# Designing a nanobody against a bacterial DUF551 domain-containing protein

Target sequence: MTDLNKEREAFERLPLAELAIKSEYVYYNEETNSYWPNEDFCPSDAPETMNFAWEAWQEKAKAQTVPTWISVKDEEPPTDTMVLICWSDAPDVTPEQDYMTIDEDLNSVWANYQNDPPSHWMHFHSVPNVSGAEQ

Starting nanobody, numbered sequentially along the chain rather than by an antibody scheme: QVQLQESGGGLVQAGGSLRLSCAASGNTSNIAGMGWYRQAPGKEREFVAGIVFGRPVYADSVKGRFTISRDNAKNTVYLQMNSLKPEDTAVYYCAAWGADFLTTYWGQGTQVTVSS

Predicted structure:
């Protein structure tokens, strides 16, 4: 409920959505989670076009909450935080857990795999309510 | 790809009129609207007027003075600006809004200067 309202507010800030609402072409109906025509002012194709975009916006938001493996080359994990790890060149190896820390020479190192560093990592707590892994 | 070509800007005295044009070319089939923004020096770009789902929409500051229209045969929108004030001085940008609600195409801008 609260998350849906935040996504709706963001969608309604898009230029075309903002204009359609401020012009009173459409209004949001909470019971249907959709935009309905305002009887006096609505262009005939505005509700259909807006609802198609609103559905696509929601599907994009859901996809962005699905956890994915993060390449260590693209982004290092938070220091001293337990994460899932894996090796892209050894896909048969079951994912493990480790944490990255700072050694005495100020280098980032994996606590348990200093000599065989993982290629990818994932947060334990990245899980959406509707799909993906639990937090 | 959509390309927008603006014309009609210039220098005019207060109380005068100008007519801006914006012609759209390229893949225009997925455009849900076209319109105008303006940006005065030191200010953020602001909405002026648009044709949104086939109907005109105006900012409060230009209602009654500006008229937007569309020539469907030429894929062109026009902004008739009457009773111009020095406050209307800005670069005017044509915009086209995609039906996906995410894509905005911009023209290069045309300068409108209203002298007192």
């Amino acid at each position: 409920m609260t998350d849906l309202n935040k996504e709706r507010e963001a969608f309604e800030r898009l230029p075309l959505a903002e204009l359609a609402i401020k012009s009173e072409y459409v209004y949001y109906n909470e019971e249907t989670n959709s935009y309905w025509p305002n009887e006096d002012f609505c262009p005939s194709d505005a509700p259909e076009t807006m609802n198609f975009a609103w559905e696509a916006w929601q599907e994009k938001a859901k996809a962005q909450t699905v956890p994915t493996w993060i390449s260590v080359k693209d982004e290092e994990p938070p220091t001293d935080t337990m994460v899932l790890i894996c090796w892209s060149d050894a896909p048969d190896v079951t994912p493990e857990q480790d944490y990255m820390t700072i050694d005495e020479d100020l280098n980032s190192v994996w606590a348990n795999y200093q000599n065989d560093p993982p290629s990818h990592w994932m947060h334990f707590h990245s899980v959406p309510n509707v799909s993906g892994a639990e937090q | 790809q959509v390309q927008l070509q603006e014309s009609g800007g210039g220098l005019v005295q207060a109380g005068g009129s100008l007519r801006l044009s914006c012609a759209a070319s390229g893949n225009t089939s997925n455009i849900a609207g076209m319109g105008w923004y303006r940006q005065a020096p030191g200010k953020e770009r602001e909405f002026v007027a648009g044709i949104v789902f086939g109907r005109p929409v105006y900012a409060d500051s230009v209602k009654g003075r500006f008229t937007i229209s569309r020539d469907n045969a030429k894929n062109t929108v026009y902004l008739q600006m009457n009773s111009l004030k020095p406050e209307d001085t800005a670069v005017y940008y044509c915009a086209a809004w995609g039906a996906d609600f995410l894509t905005t195409y911009w023209g290069q801008g045309t300068q409108v200067t209203v002298s007192s």

Every structure and outcome here is a computed prediction, and none is a laboratory measurement.

## 1. p.Trp97Phe

Engineered into the starting nanobody, which serves as the first baseline, p.Trp97Phe is predicted to leave binding about the same. Binder position 97 lies in CDR3, where tryptophan rests against Pro15, Leu16 and Leu19, a nonpolar patch on a target helix. Phenylalanine reaches the same residues with a smaller ring, which suggests that the patch does not need the full bulk of an indole. With no clear gain, the baseline keeps Trp97.

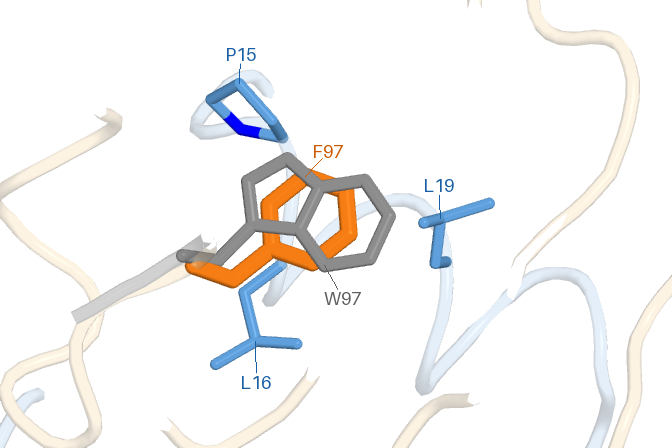
The p.Trp97Phe swap beside target Pro15, Leu16 and Leu19, with the old side chain gray, the new one orange and the target's residues blue. The close-ups each come from a single predicted structure, whose polar contacts are dashed; the text counts only contacts that most of the models share.

## 2. p.Trp97Tyr

Scoring p.Trp97Tyr suggests better predicted binding to the target. Like tryptophan, tyrosine offers an aromatic face to target Pro15, Leu16 and Leu19, so the local contacts do not explain the gain.

The differences lie elsewhere. Binder Val57 now meets target Lys22, binder Leu102 meets target Ala53, and binder Thr104 meets target Pro15. In exchange, binder Val52 leaves target Tyr25, binder Phe53 leaves target Thr49, and binder Arg55 loses its hydrogen bond to the backbone of target Phe41. The new ring may let the loops settle a little differently. This design becomes the baseline.

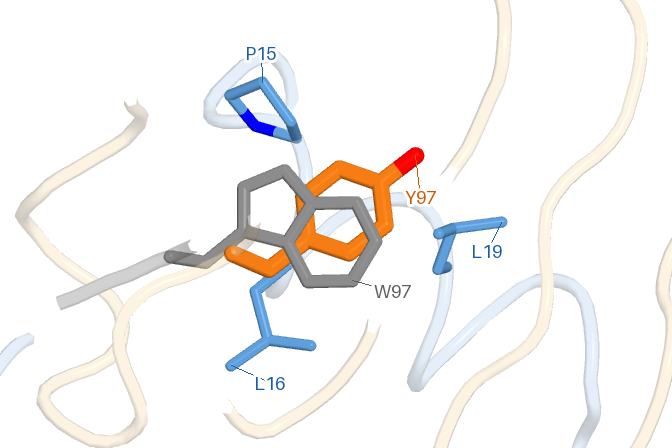
The p.Trp97Tyr swap with target Pro15, Leu16 and Leu19.

## 3. p.Val52Leu + p.Tyr105Phe

Judged against the baseline, p.Val52Leu + p.Tyr105Phe confers weaker predicted binding. In CDR2, binder Val52 sits against target Leu16 and Leu19. The longer leucine keeps these partners, extends to target Ala20 and Tyr25, and makes a backbone hydrogen bond to Tyr25. Binder Arg55 also picks up target Ser23. Position 105, in CDR3, has no lasting contact with the target as either tyrosine or phenylalanine.

The added contacts do not account for the decline, and this design alone cannot tell which swap is responsible. Neither is kept.

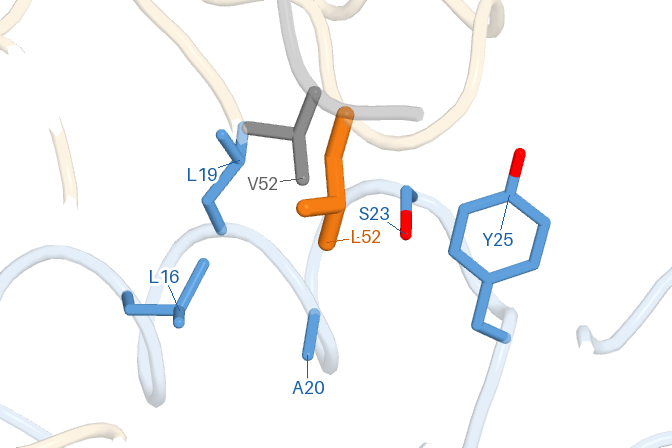
The p.Val52Leu swap with target Leu16, Leu19, Ala20, Ser23 and Tyr25.

## 4. p.Val52Leu + p.Arg55Tyr

Introduced together, p.Val52Leu + p.Arg55Tyr are predicted to loosen binding greatly. Both positions belong to CDR2. In the baseline, Val52 touches target Leu16 and Leu19, while Arg55 lies against Phe41 in a target loop. The swaps enlarge the first side chain and replace a flexible, charged one with a rigid ring.

The nanobody can no longer be placed reliably on the target, so there are no new contacts to explain the loss. The baseline is unchanged.

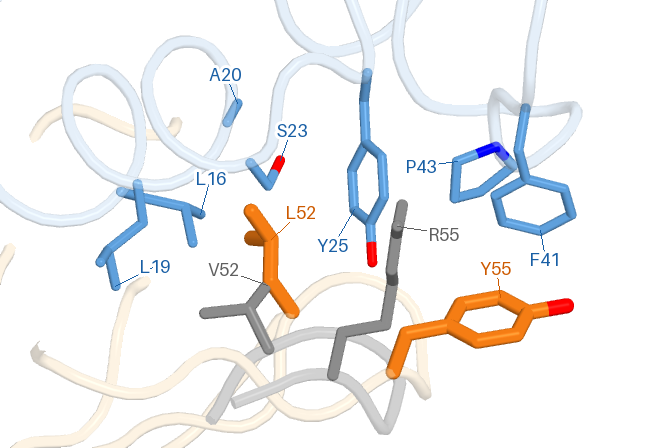
The p.Val52Leu + p.Arg55Tyr swaps with target Leu16, Leu19, Ala20, Ser23, Tyr25, Phe41 and Pro43.

## 5. p.Phe101Asp

Modelling p.Phe101Asp suggests poorer binding to the target. Binder Phe101, in CDR3, lies against target Leu16, Ala17, Thr49 and Met50, a largely nonpolar helical surface. The short, charged aspartate makes no stable contact there. Binder Val52 also loses target Leu16, although binder Phe53 gains target Thr49 and binder Arg55 gains target Ser23.

A plausible reading is that, with the rest of this baseline unchanged, too little makes up for the ring's lost packing. Phe101 stays.

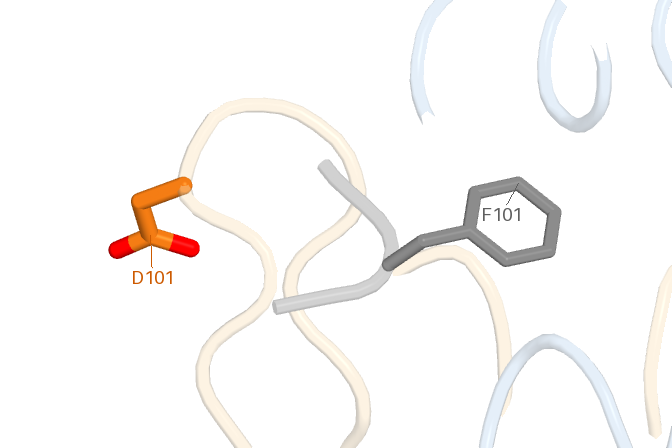
The p.Phe101Asp swap, with the old binder laid onto the new pose and no target residue near enough to be drawn.

## 6. p.Phe53Leu + p.Phe101Leu

Compared with the baseline, p.Phe53Leu + p.Phe101Leu confers much weaker predicted binding. Before the swaps, binder Phe53 in CDR2 contacts target Tyr25 and Ala46, and binder Phe101 covers target Leu16, Ala17, Thr49 and Met50. Afterwards, no dependable arrangement of the complex emerges.

Leucine is hydrophobic but lacks the broad, flat face of phenylalanine, so hydrophobicity alone may not be enough at one or both sites. Their contributions cannot be separated, and the design is set aside.

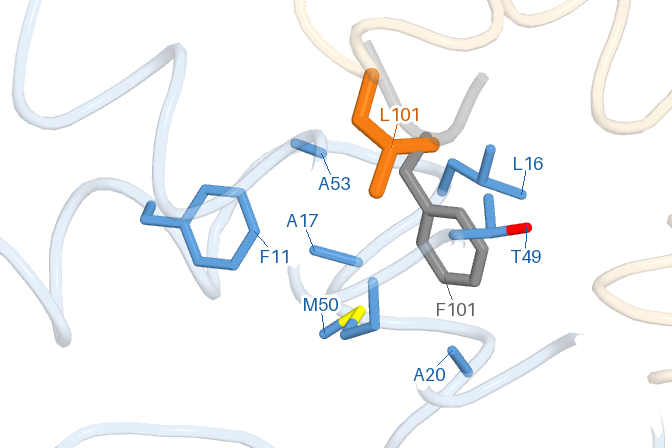
The p.Phe101Leu swap with target Phe11, Leu16, Ala17, Ala20, Thr49, Met50 and Ala53.

## 7. p.Val52Leu

Engineered into the baseline alone, p.Val52Leu loosens predicted binding. The contacts repeat those of design 3. Leucine retains target Leu16 and Leu19, adds target Ala20 and Tyr25, and forms the backbone hydrogen bond to Tyr25, while binder Arg55 gains target Ser23.

This swap is thus sufficient to lower the prediction in this baseline, without p.Tyr105Phe. The contacts do not reveal why, a reminder that touching more of the target need not mean fitting it better. Val52 is retained.

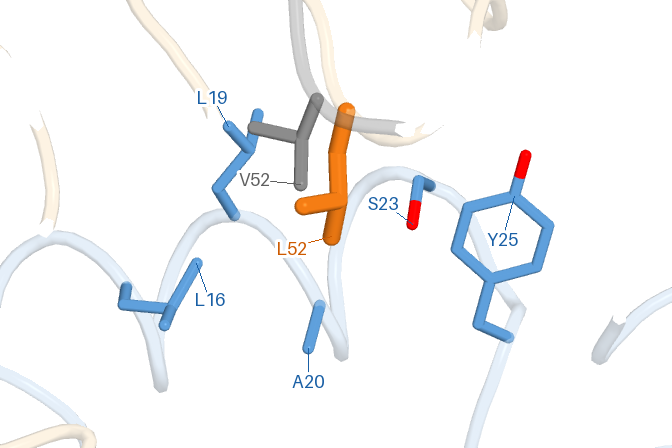
The lone p.Val52Leu swap with target Leu16, Leu19, Ala20, Ser23 and Tyr25.

## 8. p.Val52Ile

Scoring p.Val52Ile suggests essentially unchanged predicted binding. Isoleucine keeps valine's contacts with target Leu16 and Leu19 and also reaches target Tyr25. Like valine, it branches at the beta carbon, and this similarity may let it occupy the site with little disturbance. The extra reach brings no clear benefit, so the baseline stands.

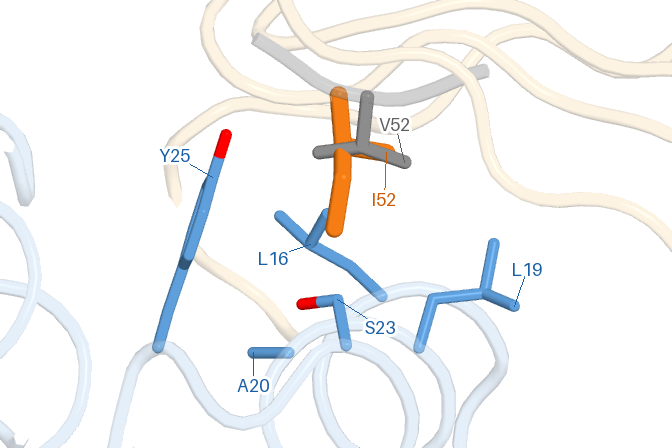
The p.Val52Ile swap with target Leu16, Leu19, Ala20, Ser23 and Tyr25.

## 9. p.Phe53Ser + p.Val57Ala + p.Gly98Leu

Judged against the baseline, p.Phe53Ser + p.Val57Ala + p.Gly98Leu sharply diminishes predicted binding. The CDR2 swaps shrink side chains that touch the target: Phe53 lies on target Tyr25 and Ala46, and Val57 on target Lys22 and Ser23. The CDR3 swap adds bulk at Gly98, which only grazes target Leu16.

The modelled nanobody finds no settled position. Lost packing in CDR2 or crowding in CDR3 could each contribute, and none of the swaps is carried forward.

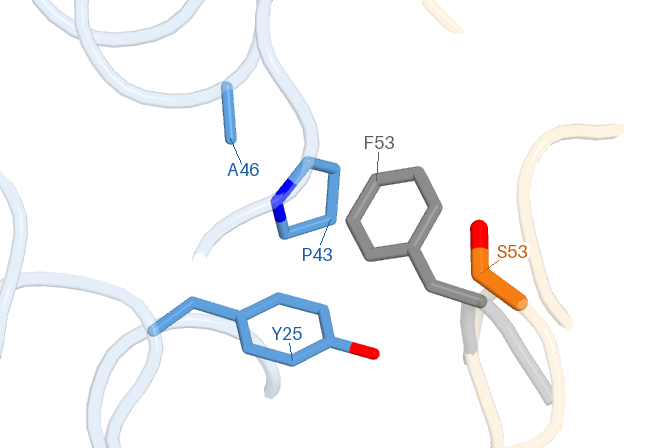
The p.Phe53Ser swap with target Tyr25, Pro43 and Ala46.

## 10. p.Tyr97Ile + p.Ala99Tyr + p.Thr104Trp

Built into the baseline, p.Tyr97Ile + p.Ala99Tyr + p.Thr104Trp is expected to weaken binding severely. All these swaps fall in CDR3. Isoleucine replaces the ring that covers target Pro15, Leu16 and Leu19. Large aromatic side chains replace Ala99, which brushes target Leu16 and Thr49, and Thr104, which contacts target Pro15.

The resulting complex is too uncertain to inspect. Redistributing so much bulk may spoil the loop's fit against the helix, but no single swap can be blamed. The baseline remains.

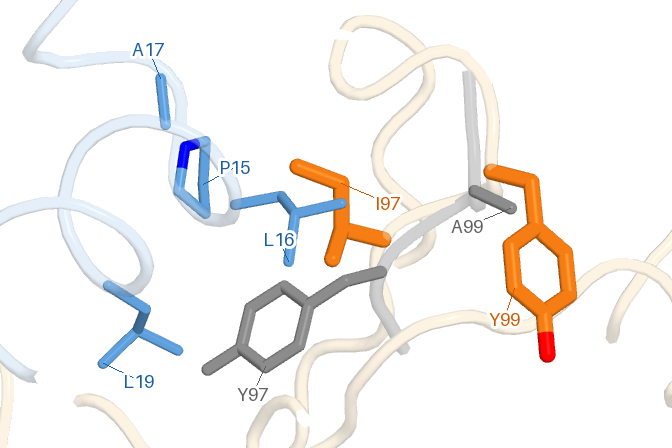
The p.Tyr97Ile and p.Ala99Tyr swaps, laid onto the earlier design's pose, with target Pro15, Leu16, Ala17 and Leu19.

## 11. p.Phe53Trp + p.Arg55Ile + p.Thr104Val

Modelling p.Phe53Trp + p.Arg55Ile + p.Thr104Val suggests far poorer binding. Tryptophan enlarges the binder ring that meets target Tyr25 and Ala46. Isoleucine shortens the side chain beside target Phe41 and removes its charge, and valine removes the hydroxyl from the residue touching target Pro15.

No trustworthy binding geometry results, so contacts cannot identify the cause. Keeping position 53 aromatic is evidently not enough in this combination, and the swaps are dropped.

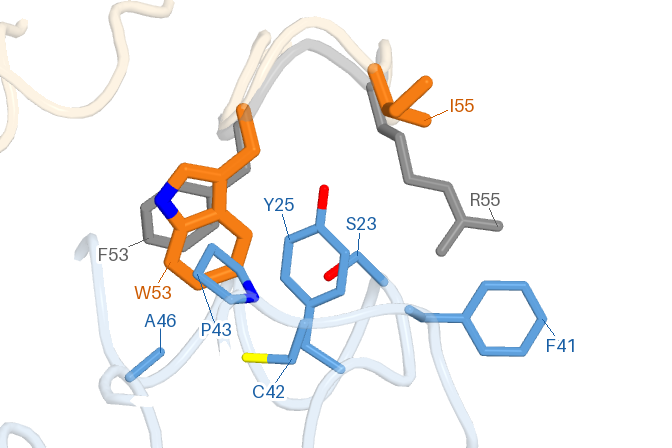
The p.Phe53Trp and p.Arg55Ile swaps, laid onto the earlier design's pose, with target Ser23, Tyr25, Phe41, Cys42, Pro43 and Ala46.

## 12. p.Phe53Met + p.Leu102Asp + p.Thr104Leu

Relative to the baseline, p.Phe53Met + p.Leu102Asp + p.Thr104Leu confers diminished predicted binding. Binder Met53 keeps target Tyr25 but loses Ala46. In CDR3, Asp102 touches target Leu14, whereas Leu102 touched target Ala53, and Leu104 preserves threonine's contact with target Pro15.

The nanobody also shifts on the target. Binder Phe101 gains target Leu14 and Ala53, along with a backbone-to-backbone hydrogen bond to target Leu16, while binder Val52 loses Leu16. These gains may fail to offset reduced CDR2 packing and a charge placed beside a nonpolar side chain. The design is not adopted.

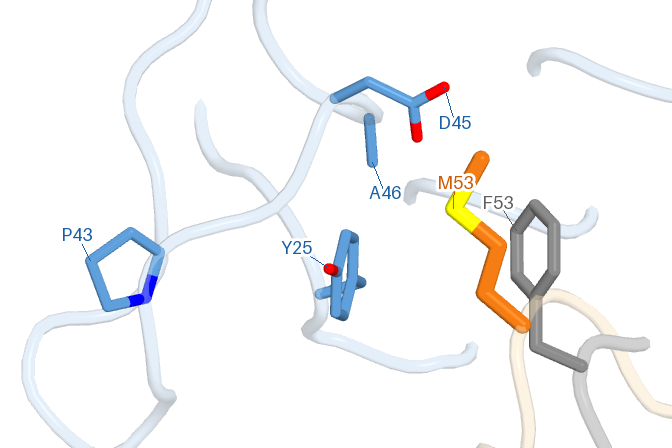
The p.Phe53Met swap with target Tyr25, Pro43, Asp45 and Ala46.

## 13. p.Arg55Tyr + p.Gly98Ala + p.Phe101Asp

Engineered into the baseline, p.Arg55Tyr + p.Gly98Ala + p.Phe101Asp tightens predicted binding. Binder Tyr55 keeps arginine's contact with target Phe41 and adds Pro43, both suitable partners for an aromatic ring. Ala98 has no persistent contact, whereas glycine grazed target Leu16. Asp101 gives up phenylalanine's packing on target Leu16, Ala17, Thr49 and Met50 and only skims target Leu14 and Ala53.

Elsewhere, binder Phe53 gains target Asp45 and Thr49, binder Val52 trades target Leu16 for Tyr25, and binder Val57 leaves target Lys22. Broader packing by the CDR2 rings may compensate for the loss at position 101, and alanine may stiffen CDR3. Since p.Phe101Asp was unfavorable alone, and p.Arg55Tyr was part of unfavorable design 4, the credit belongs to the combination. It becomes the baseline.

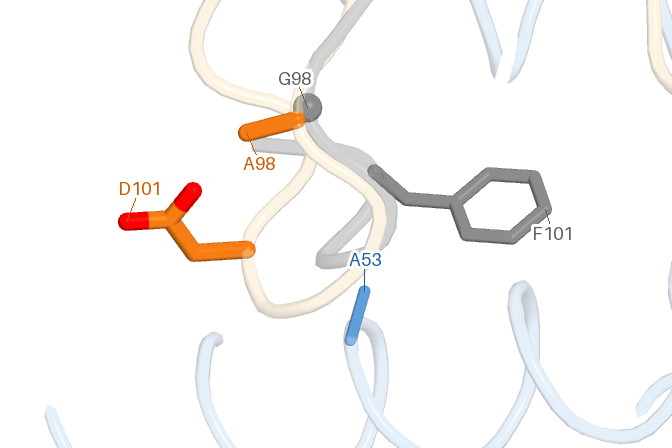
The p.Phe101Asp and p.Gly98Ala swaps with target Ala53, the old binder laid onto the new pose.

## 14. p.Val52Leu + p.Tyr97Phe

Scoring p.Val52Leu + p.Tyr97Phe suggests better predicted binding. In this baseline, binder Val52 contacts target Leu19 and Tyr25, and leucine instead contacts Leu16 and Leu19. Binder Phe97 covers target Pro15, Leu16 and Leu19 just as tyrosine did. Binder Leu102 loses target Leu14 and Leu16.

Leu52 sits differently than in designs 3 and 7, where it also reached target Ala20 and Tyr25. Its value may therefore depend on the surrounding residues, although its effect cannot be separated from that of Phe97, and the contacts do not fully explain the gain. Both swaps enter the baseline.

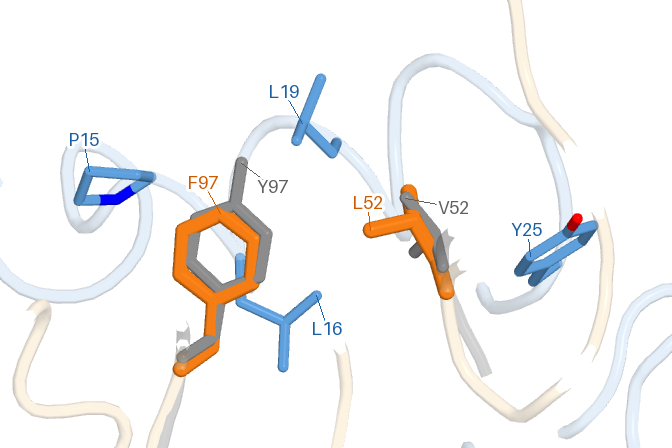
The p.Val52Leu + p.Tyr97Phe swaps with target Pro15, Leu16, Leu19 and Tyr25.

## 15. p.Ala32Pro + p.Phe97Asp + p.Asp101Trp

Judged against the baseline, p.Ala32Pro + p.Phe97Asp + p.Asp101Trp confers weaker predicted binding. In CDR1, Ala32 lightly touches target Leu16 and Thr49, and proline rests more fully on Leu16. Binder Asp97 retains target Pro15 and Leu16 but loses Leu19. Binder Trp101, replacing an aspartate that hardly met the target, spreads across target Leu16, Ala17, Ala20, Ala46, Thr49, Met50 and Ala53, and hydrogen bonds to Thr49.

The nanobody moves as well. In its framework, Tyr37 gains target Pro15 and a hydrogen bond to target Glu18, and Phe47 gains target Lys22. However, binder Leu52 and Phe53 both lose target Leu16, and Phe53 loses target Asp45. A charge on the nonpolar patch and the displacement of CDR2 may outweigh tryptophan's extensive packing. The baseline is kept.

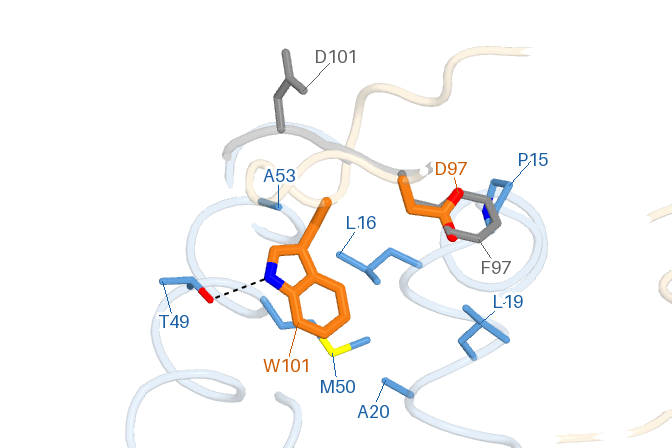
The p.Asp101Trp and p.Phe97Asp swaps with target Pro15, Leu16, Leu19, Ala20, Thr49, Met50 and Ala53, the old binder laid onto the new pose.

## The final design

The best overall is design 14, which differs from the start by p.Val52Leu + p.Arg55Tyr + p.Trp97Phe + p.Gly98Ala + p.Phe101Asp. Its predicted binding is far better than that of the starting nanobody, and its interface is modelled with moderate confidence.

Final sequence: QVQLQESGGGLVQAGGSLRLSCAASGNTSNIAGMGWYRQAPGKEREFVAGILFGYPVYADSVKGRFTISRDNAKNTVYLQMNSLKPEDTAVYYCAAFAADDLTTYWGQGTQVTVSS

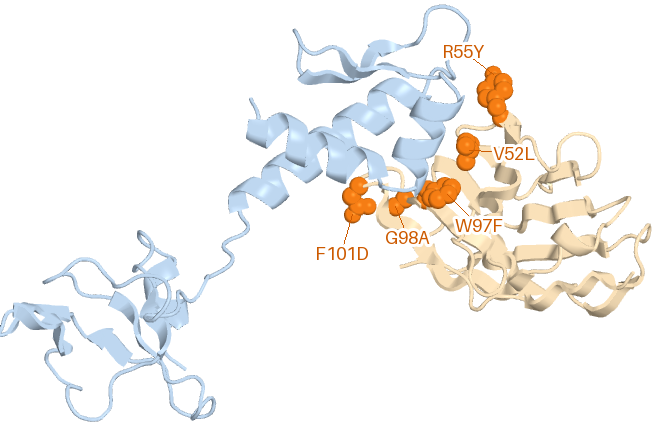
The whole final complex, with the target pale blue, the binder pale orange and the side chains that differ from the start shown as orange spheres.

## What this target wants from a binder

The predictions favor nonpolar cover for the helical patch at target Pro15, Leu16 and Leu19. An aromatic ring at binder position 97 and an aliphatic side chain at 52 supply it, supported by binder Phe47 and Thr104. The preferred residues depend on context: tyrosine at 97 with valine at 52 serves in the earlier baseline, and phenylalanine with leucine in the later one.

They also favor CDR2 rings against the neighboring surface. Binder Phe53 spans target Leu16, Tyr25, Pro43, Asp45, Ala46 and Thr49, while binder Tyr55 lies on target Phe41 and Pro43. In CDR3, nonpolar Leu102 meets target Phe11, Ala17 and Ala53, and Asp100 rests against target Phe52. Position 101 can give up its ring for aspartate, but this is favored only alongside Tyr55 and Ala98.

The predictions discourage replacing binder Phe53, removing the ring at 97, introducing charge at 97 or 102, and adding large side chains at 98, 99 or 104, although each of these warnings comes from designs with several swaps. Above all, they favor side chains that fit together over side chains that simply touch more of the target.